Designing a minibinder against a copper(I)-binding protein

The target, a copper(I)-binding protein from Sulfuricellaceae (possibly one domain of it): MLCTLLFSGSNALAKSDNLTVSKAWVRATVPGQEVSGAFMDLTSKTNARLIKAESPVAEIVEIHSMSMQNGVMNMREIKELDLPAGKTIQLAPGGFHIMLINLSKQLKAGDSIPIKLTIKEAGNTDSVISIDAKVK

The starting binder, a minibinder of 69 residues: MTLEERMKAVNERSRKLGKKPPGYPSSQEKAASMFLLFAYEEEVAKAKSEEEQVEILEKGAEKEEKKNQ

The two are predicted to dock like this:
């Protein structure tokens, strides 16, 4: 029996029936740093919303947006992030991202951080996707 | 001061800078401590050590604070 190997080429890849999470990573911290960010690409087959994120490494996890307006950085929490069907939404520094607040430990490069994402889809169905994000 | 003590001071300076309207994070005071890390992301990403990262953030804090004077 010949086995075909399929390799996922990203740092972390998690899939459900409708959601693909790829390129997940978390920013490393220095001692005394209280917060960090998590970043990833999200692609949903259906219209959906990211409504919650959780991780055991942080007491509080929030979805944030960031923009620059006349050289001023504006960062705010949003309750949910739209995931239009078939579009890849990037959570990246300087844009939408996940904030990890009140970290329980320093996050060191090479660590793997579990993150749970709660997705609300049409018909008010929630699904939970677990991923591992590499600290860089 | 130890590196950790310096970083805690940076956190406080960043929180003060990150509270500026408009768009001040409404939910979490500590989330504002990421202000300097985002503002100086490219420099921090190139740093060769944790100490250099903190030095970059300290200099960034001074620069941003002068803009508020």

The site has two parts. One is a target loop running from A28 to E34, with R27 and Q106 nearby. The other is a strand surface bearing M73, M75, H97 and M99. In the starting design, binder helices 1 and 3 meet the target loop, while helix 2 and the loop before it lie against the strands. All structures and outcomes here are computed, not measured. Each variant makes one substitution in the incumbent, the best design so far, and is compared with it.

1. The predicted outcome of Q53->Y for engagement of the target is an improvement. In helix 3, binder Q53 rests against target V30. The tyrosine keeps that contact, extends to target Q33, and forms hydrogen bonds with Q33 and the backbone of A28. Its larger side chain probably helps by covering more of the loop. This variant becomes the incumbent.

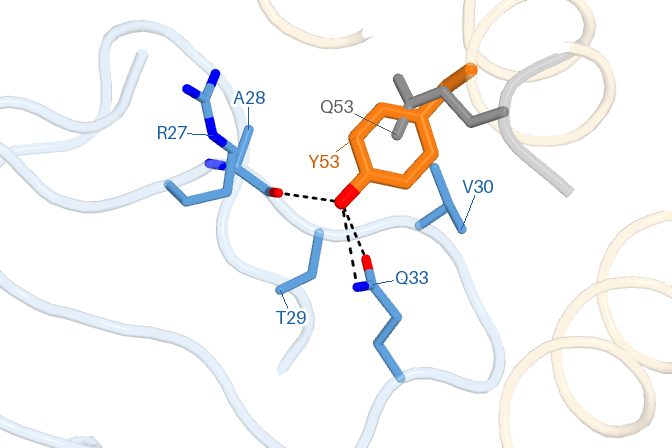
Binder Q53->Y, with the old side chain in gray, the new one in orange, and target R27, A28, T29, V30 and Q33 in blue. Here and below, any dashes link polar atoms that lie close in one sampled model; a bond that most other predictions lack is treated as absent in the text.

2. Upon E50->V, the complex is predicted to form far less readily. Binder E50, in helix 3, lies against target V30 and hydrogen-bonds to target Q106. With valine, the binder cannot be placed reliably on the target. A short nonpolar side chain cannot make that hydrogen bond, which may explain the loss. E50 stays.

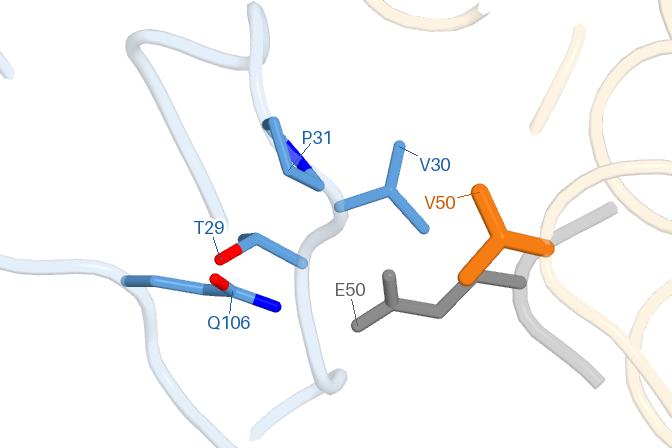
Binder E50->V, with target T29, V30, P31 and Q106.

3. After A45->V, the computed affinity for the target is about the same. Alanine and valine at this helix 2 position both merely graze target R27, so the added bulk finds no new partner. The incumbent keeps A45.

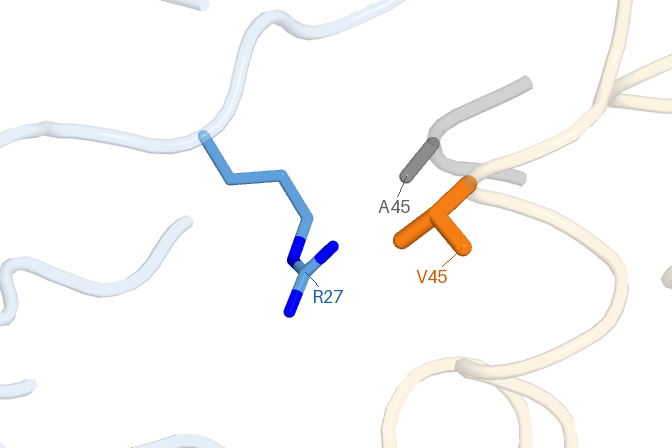
Binder A45->V, with target R27.

4. The binder is modified by Y53->M, and its predicted affinity holds roughly steady. Methionine gives up the tyrosine's hydrogen bonds and only brushes target A28, V30 and Q33, while binder V44 gains contact with target R27. This suggests that those hydrogen bonds are dispensable, and that a long side chain spanning the same patch can serve. Y53 is retained.

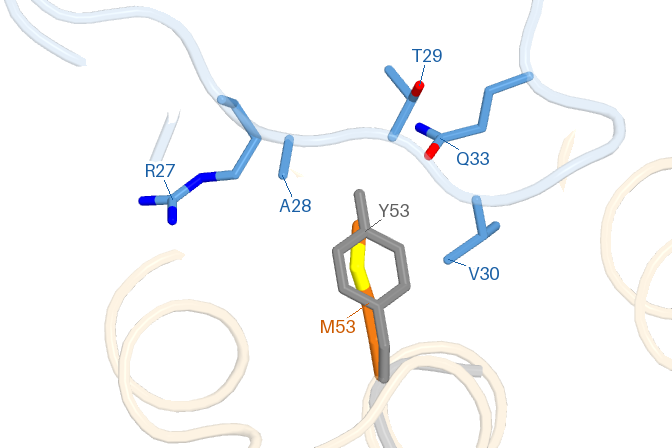
Binder Y53->M, with target A28, V30, Q33 and their neighbors.

5. For predicted binding to the target, Y53->I is severely detrimental. Isoleucine touches only target V30, and the binder shifts. Binder K30 trades its hydrogen bond to target N102 for a salt bridge with target E62, and binder S27 loses its hold on target I60 and E62. Since methionine is tolerated, the likely problem is shape: isoleucine is shorter and branches close to the backbone. The substitution is discarded.

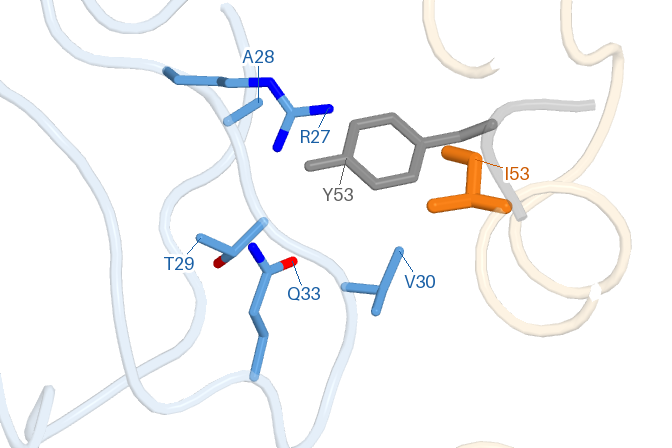
Binder Y53->I, with target R27 to V30 and Q33.

6. If the binder is edited by E50->I, it is expected to bind far less strongly. Where glutamate engages target V30 and Q106, isoleucine leaves no dependable model of the complex. The extra carbon relative to valine rescues nothing, so the position seems to need glutamate's polar tip, its unbranched stem, or both. E50 stays.

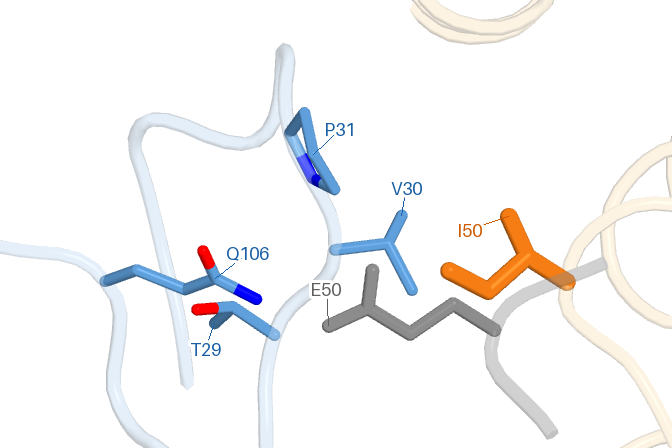
Binder E50->I, with target T29, V30, P31 and Q106.

7. The predicted outcome of M7->L for engagement of the target is a large loss. Binder M7, in helix 1, fits against target V30, G32 and Q33, whereas the leucine variant has no well-defined placement. Both residues are hydrophobic, so methionine's slender, flexible chain probably follows this loop in a way that forked leucine cannot. M7 is kept.

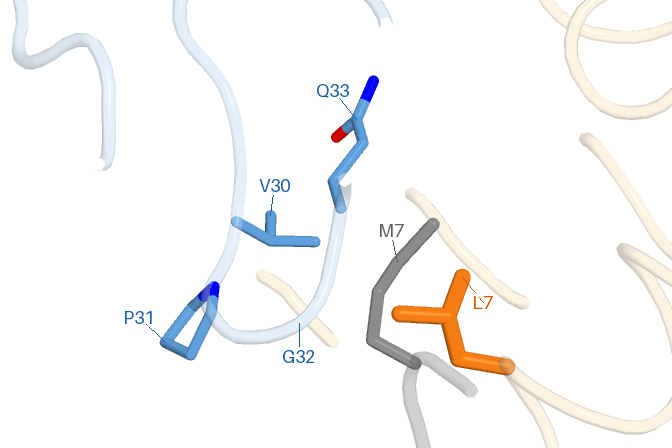
Binder M7->L, with target V30, P31, G32 and Q33.

8. Upon K30->L, the modelled complex forms less readily. In the incumbent, K30 of helix 2 lies along target E34 and I101, with a salt bridge to E34 and a hydrogen bond to N102. Leucine preserves only the I101 contact. It appears to replace lysine's hydrocarbon stem in part, but offers nothing in place of the charged tip. K30 remains.

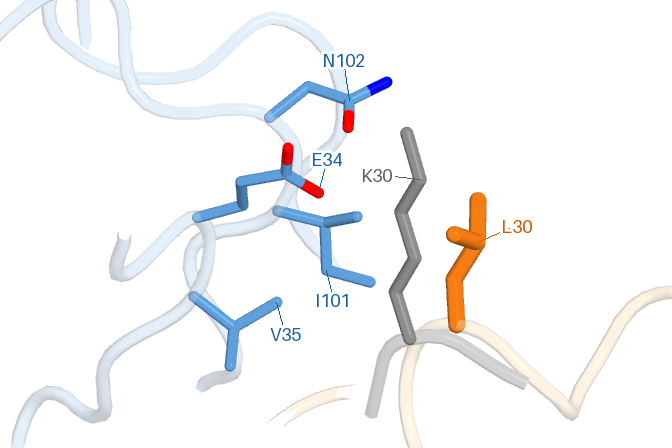
Binder K30->L, with target E34, V35, I101 and N102.

9. After E4->L, the predicted affinity is lower. Either residue at this helix 1 position sits against target P31. Elsewhere, binder M7 gains contact with P31, while binder S27 loses its contact with target I60 and its hydrogen bond to target E62. The local contacts do not explain the result, though the distant losses may contribute. E4 is retained.

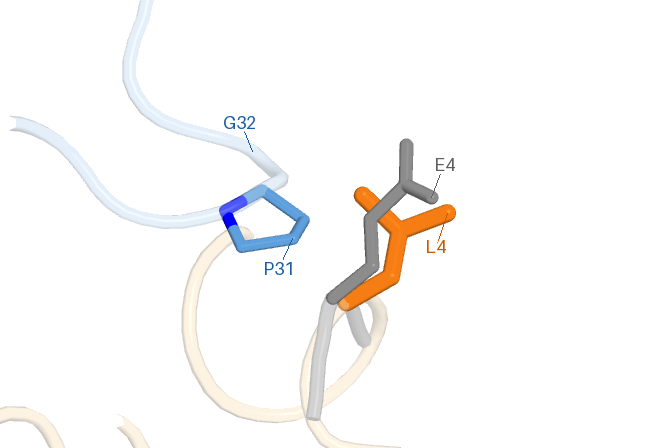
Binder E4->L, with target P31 and G32.

10. The binder is modified by A39->K, and its computed affinity stays about level. Neither residue at this helix 2 position makes a lasting contact with the target, so the new charge apparently has no partner. The incumbent is unchanged.

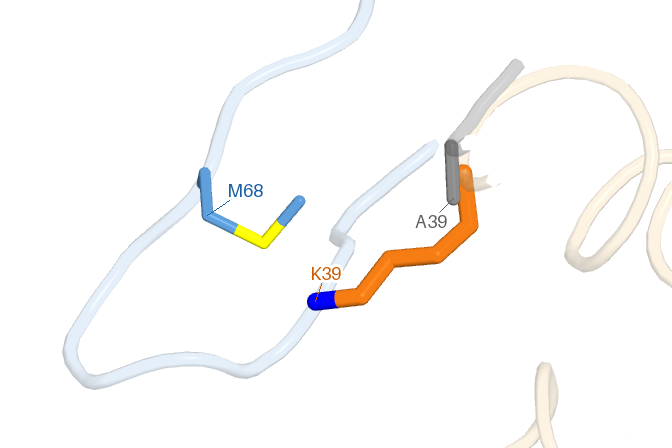
Binder A39->K, with target M68.

11. For predicted binding to the target, V44->T is beneficial. Binder V44, in helix 2, only skims target R27, and threonine has no consistent target contact. Elsewhere, binder N11 gains contact with target E34, and binder L37 with target Q33. Exchanging a methyl group for a hydroxyl may let the helices settle differently, but no direct contact accounts for the gain. The new incumbent carries Q53->Y + V44->T.

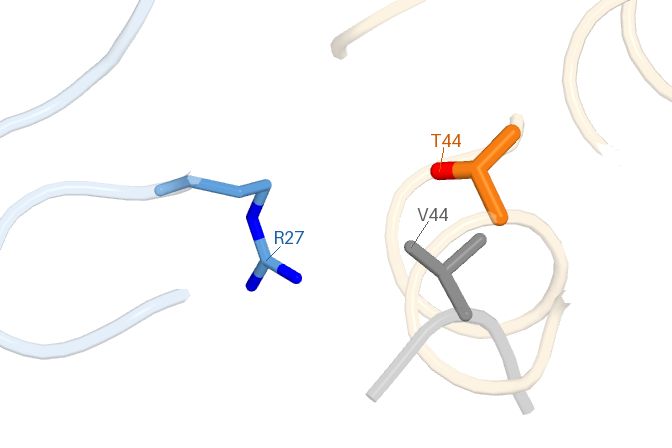
Binder V44->T, with target R27.

12. If the binder is edited by A39->M, it is expected to bind about as strongly. Methionine reaches target M73, whereas alanine has no stable contact in the incumbent. An added hydrophobic contact therefore need not improve a design. A39 stays.

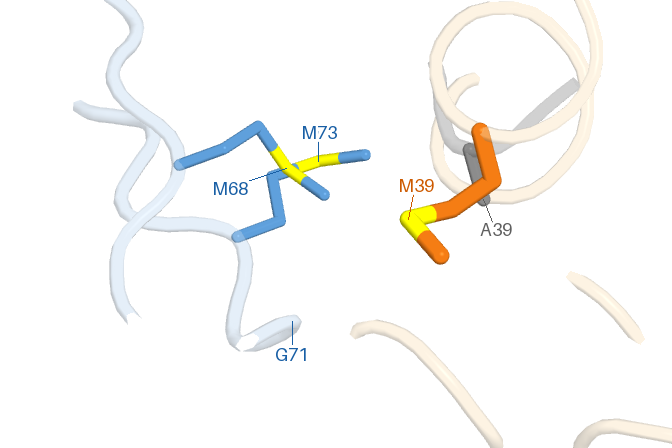
Binder A39->M, with target M68, G71 and M73.

13. The predicted outcome of L37->D for engagement of the target is a loss. Binder L37, in helix 2, leans on target Q33. Aspartate instead forms a salt bridge with target R27, and binder N11 loses its packing against target E34. The new ion pair may not repay the cost of removing water from a charged group. L37 is kept.

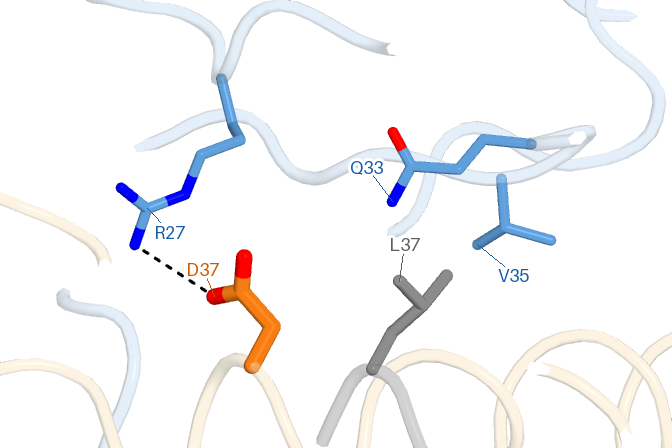
Binder L37->D, with target R27, Q33 and V35.

14. Upon V54->A, the complex is predicted to form far less readily. Binder V54, in helix 3, makes only glancing contact with target V30, and alanine makes none that persists. However, binder E50 loses its hydrogen bond to target Q106, and binder N11 and L37 lose their packing against the target loop. New contacts from binder K20 and K30 do not compensate. Valine plausibly supports the helix arrangement that presents other side chains, and it is retained.

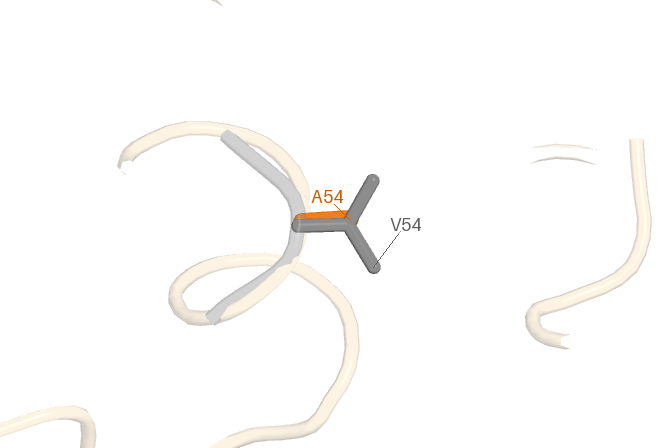
Binder V54->A, with the old binder laid onto the new pose and no target residue close enough to draw.

15. After S33->T, the computed affinity is lower. Binder S33, in helix 2, lightly touches target E34 and V35, and threonine only V35. Target E34 also loses its packing with binder N11 and its salt bridge with binder R15. The extra methyl group may fit poorly here, although the contacts do not establish the cause. S33 remains.

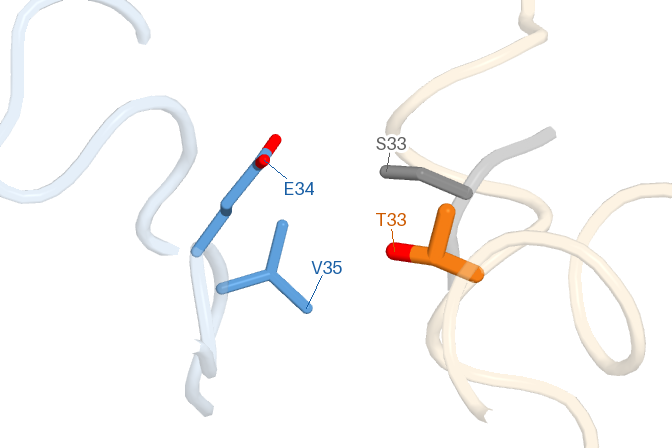
Binder S33->T, with target E34 and V35.

16. The binder is modified by L37->P, and its predicted affinity holds roughly steady. Leucine's contact with target Q33 gives way to faint contacts with R27 and Q33. Target E34 loses the same interactions as in the preceding variant, so their loss alone need not be costly. Proline usually strains a helix, and the contacts do not explain why it is tolerated. The incumbent keeps L37.

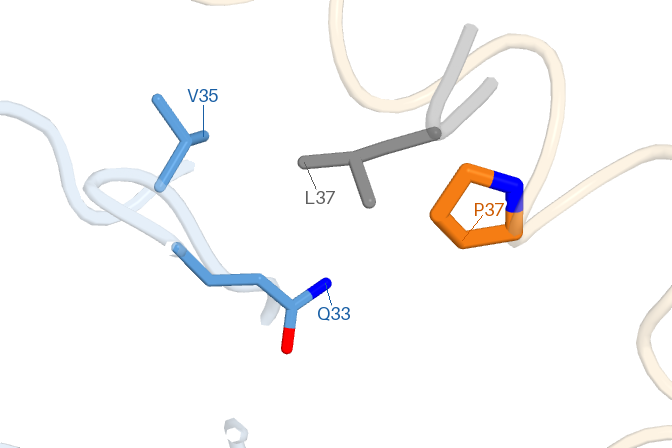
Binder L37->P, with target Q33 and V35.

17. For predicted binding to the target, L37->Q is detrimental. Glutamine replaces leucine's packing against target Q33 with a hydrogen bond to it. Binder N11 again loses packing with target E34, but this happens with proline too. As aspartate and glutamine both lose ground while proline does not, the position seems to prefer a nonpolar residue. L37 stays.

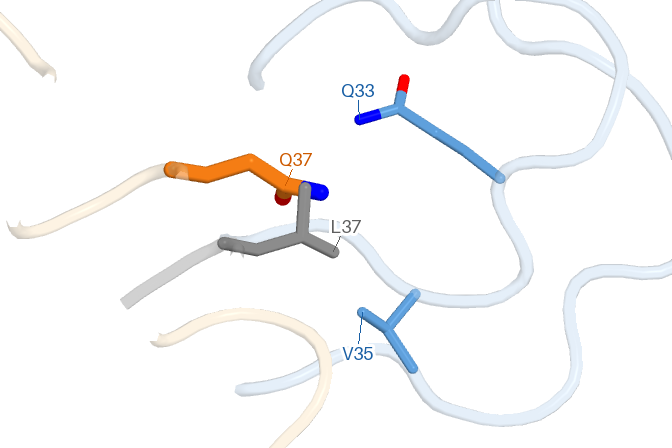
Binder L37->Q, with target Q33 and V35.

18. If the binder is edited by M34->G, it is expected to bind more strongly. Binder M34, in helix 2, presses against target V35 and M99, which glycine scarcely reaches. Meanwhile, binder P25 gains contact with target R76, and binder A39 with target M73. Removing the side chain may let the binder sit closer to the strands, outweighing glycine's usual cost in a helix. This variant becomes the incumbent.

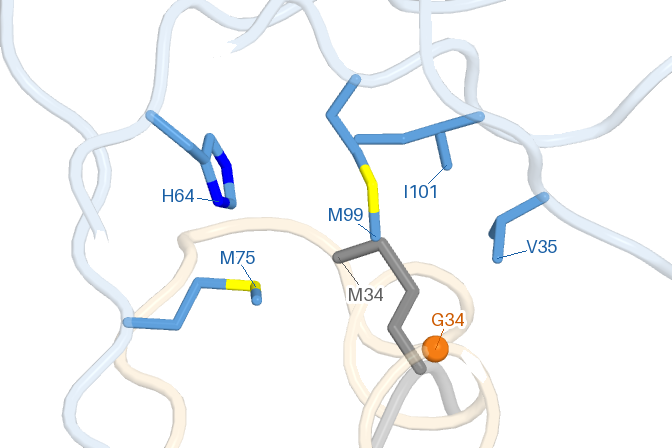
Binder M34->G, with target V35, H64, M75, M99 and I101.

The best design overall carries Q53->Y + V44->T + M34->G. It is predicted to engage the target far better than the starting binder, and its interface is modelled with confidence.

Its sequence: MTLEERMKAVNERSRKLGKKPPGYPSSQEKAASGFLLFAYEEETAKAKSEEEYVEILEKGAEKEEKKNQ

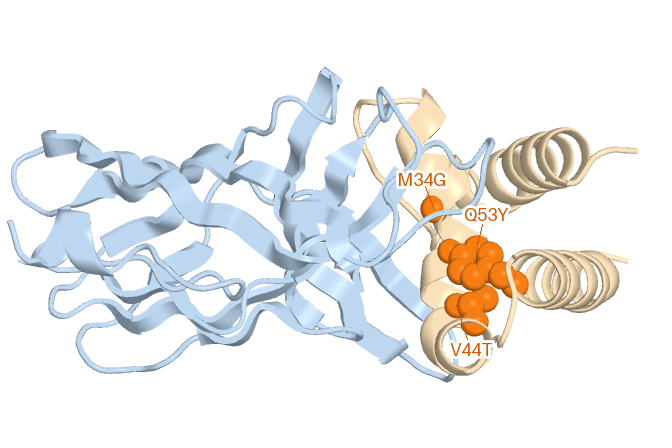
The whole final complex, with the target in pale blue, the binder in pale orange, and the side chains that differ from the start as orange spheres.

At the target loop around V30, the predictions favor a flexible methionine at binder position 7, a glutamate at 50 that reaches target Q106, and a long side chain at 53, either tyrosine or methionine. They also favor keeping binder E4 and V54. Along helix 2, they favor lysine at 30 near target E34 and N102, serine at 33, glycine over methionine at 34, a nonpolar residue at 37, and threonine over valine at 44.

In the final model, binder Y24, F35 and F38 cover the target's methionine-rich strands, and binder E41 pairs with target R27. These contacts suggest aromatic residues for the strands and an acid for R27, although no variant tests them.

The predictions weigh most heavily against valine or isoleucine at binder position 50, isoleucine at 53, leucine at 7 and alanine at 54. They also disfavor leucine at 4 or 30, threonine at 33, and aspartate or glutamine at 37, even though these last two make new polar contacts. The larger side chains tried at 39 and 45 bring no predicted benefit.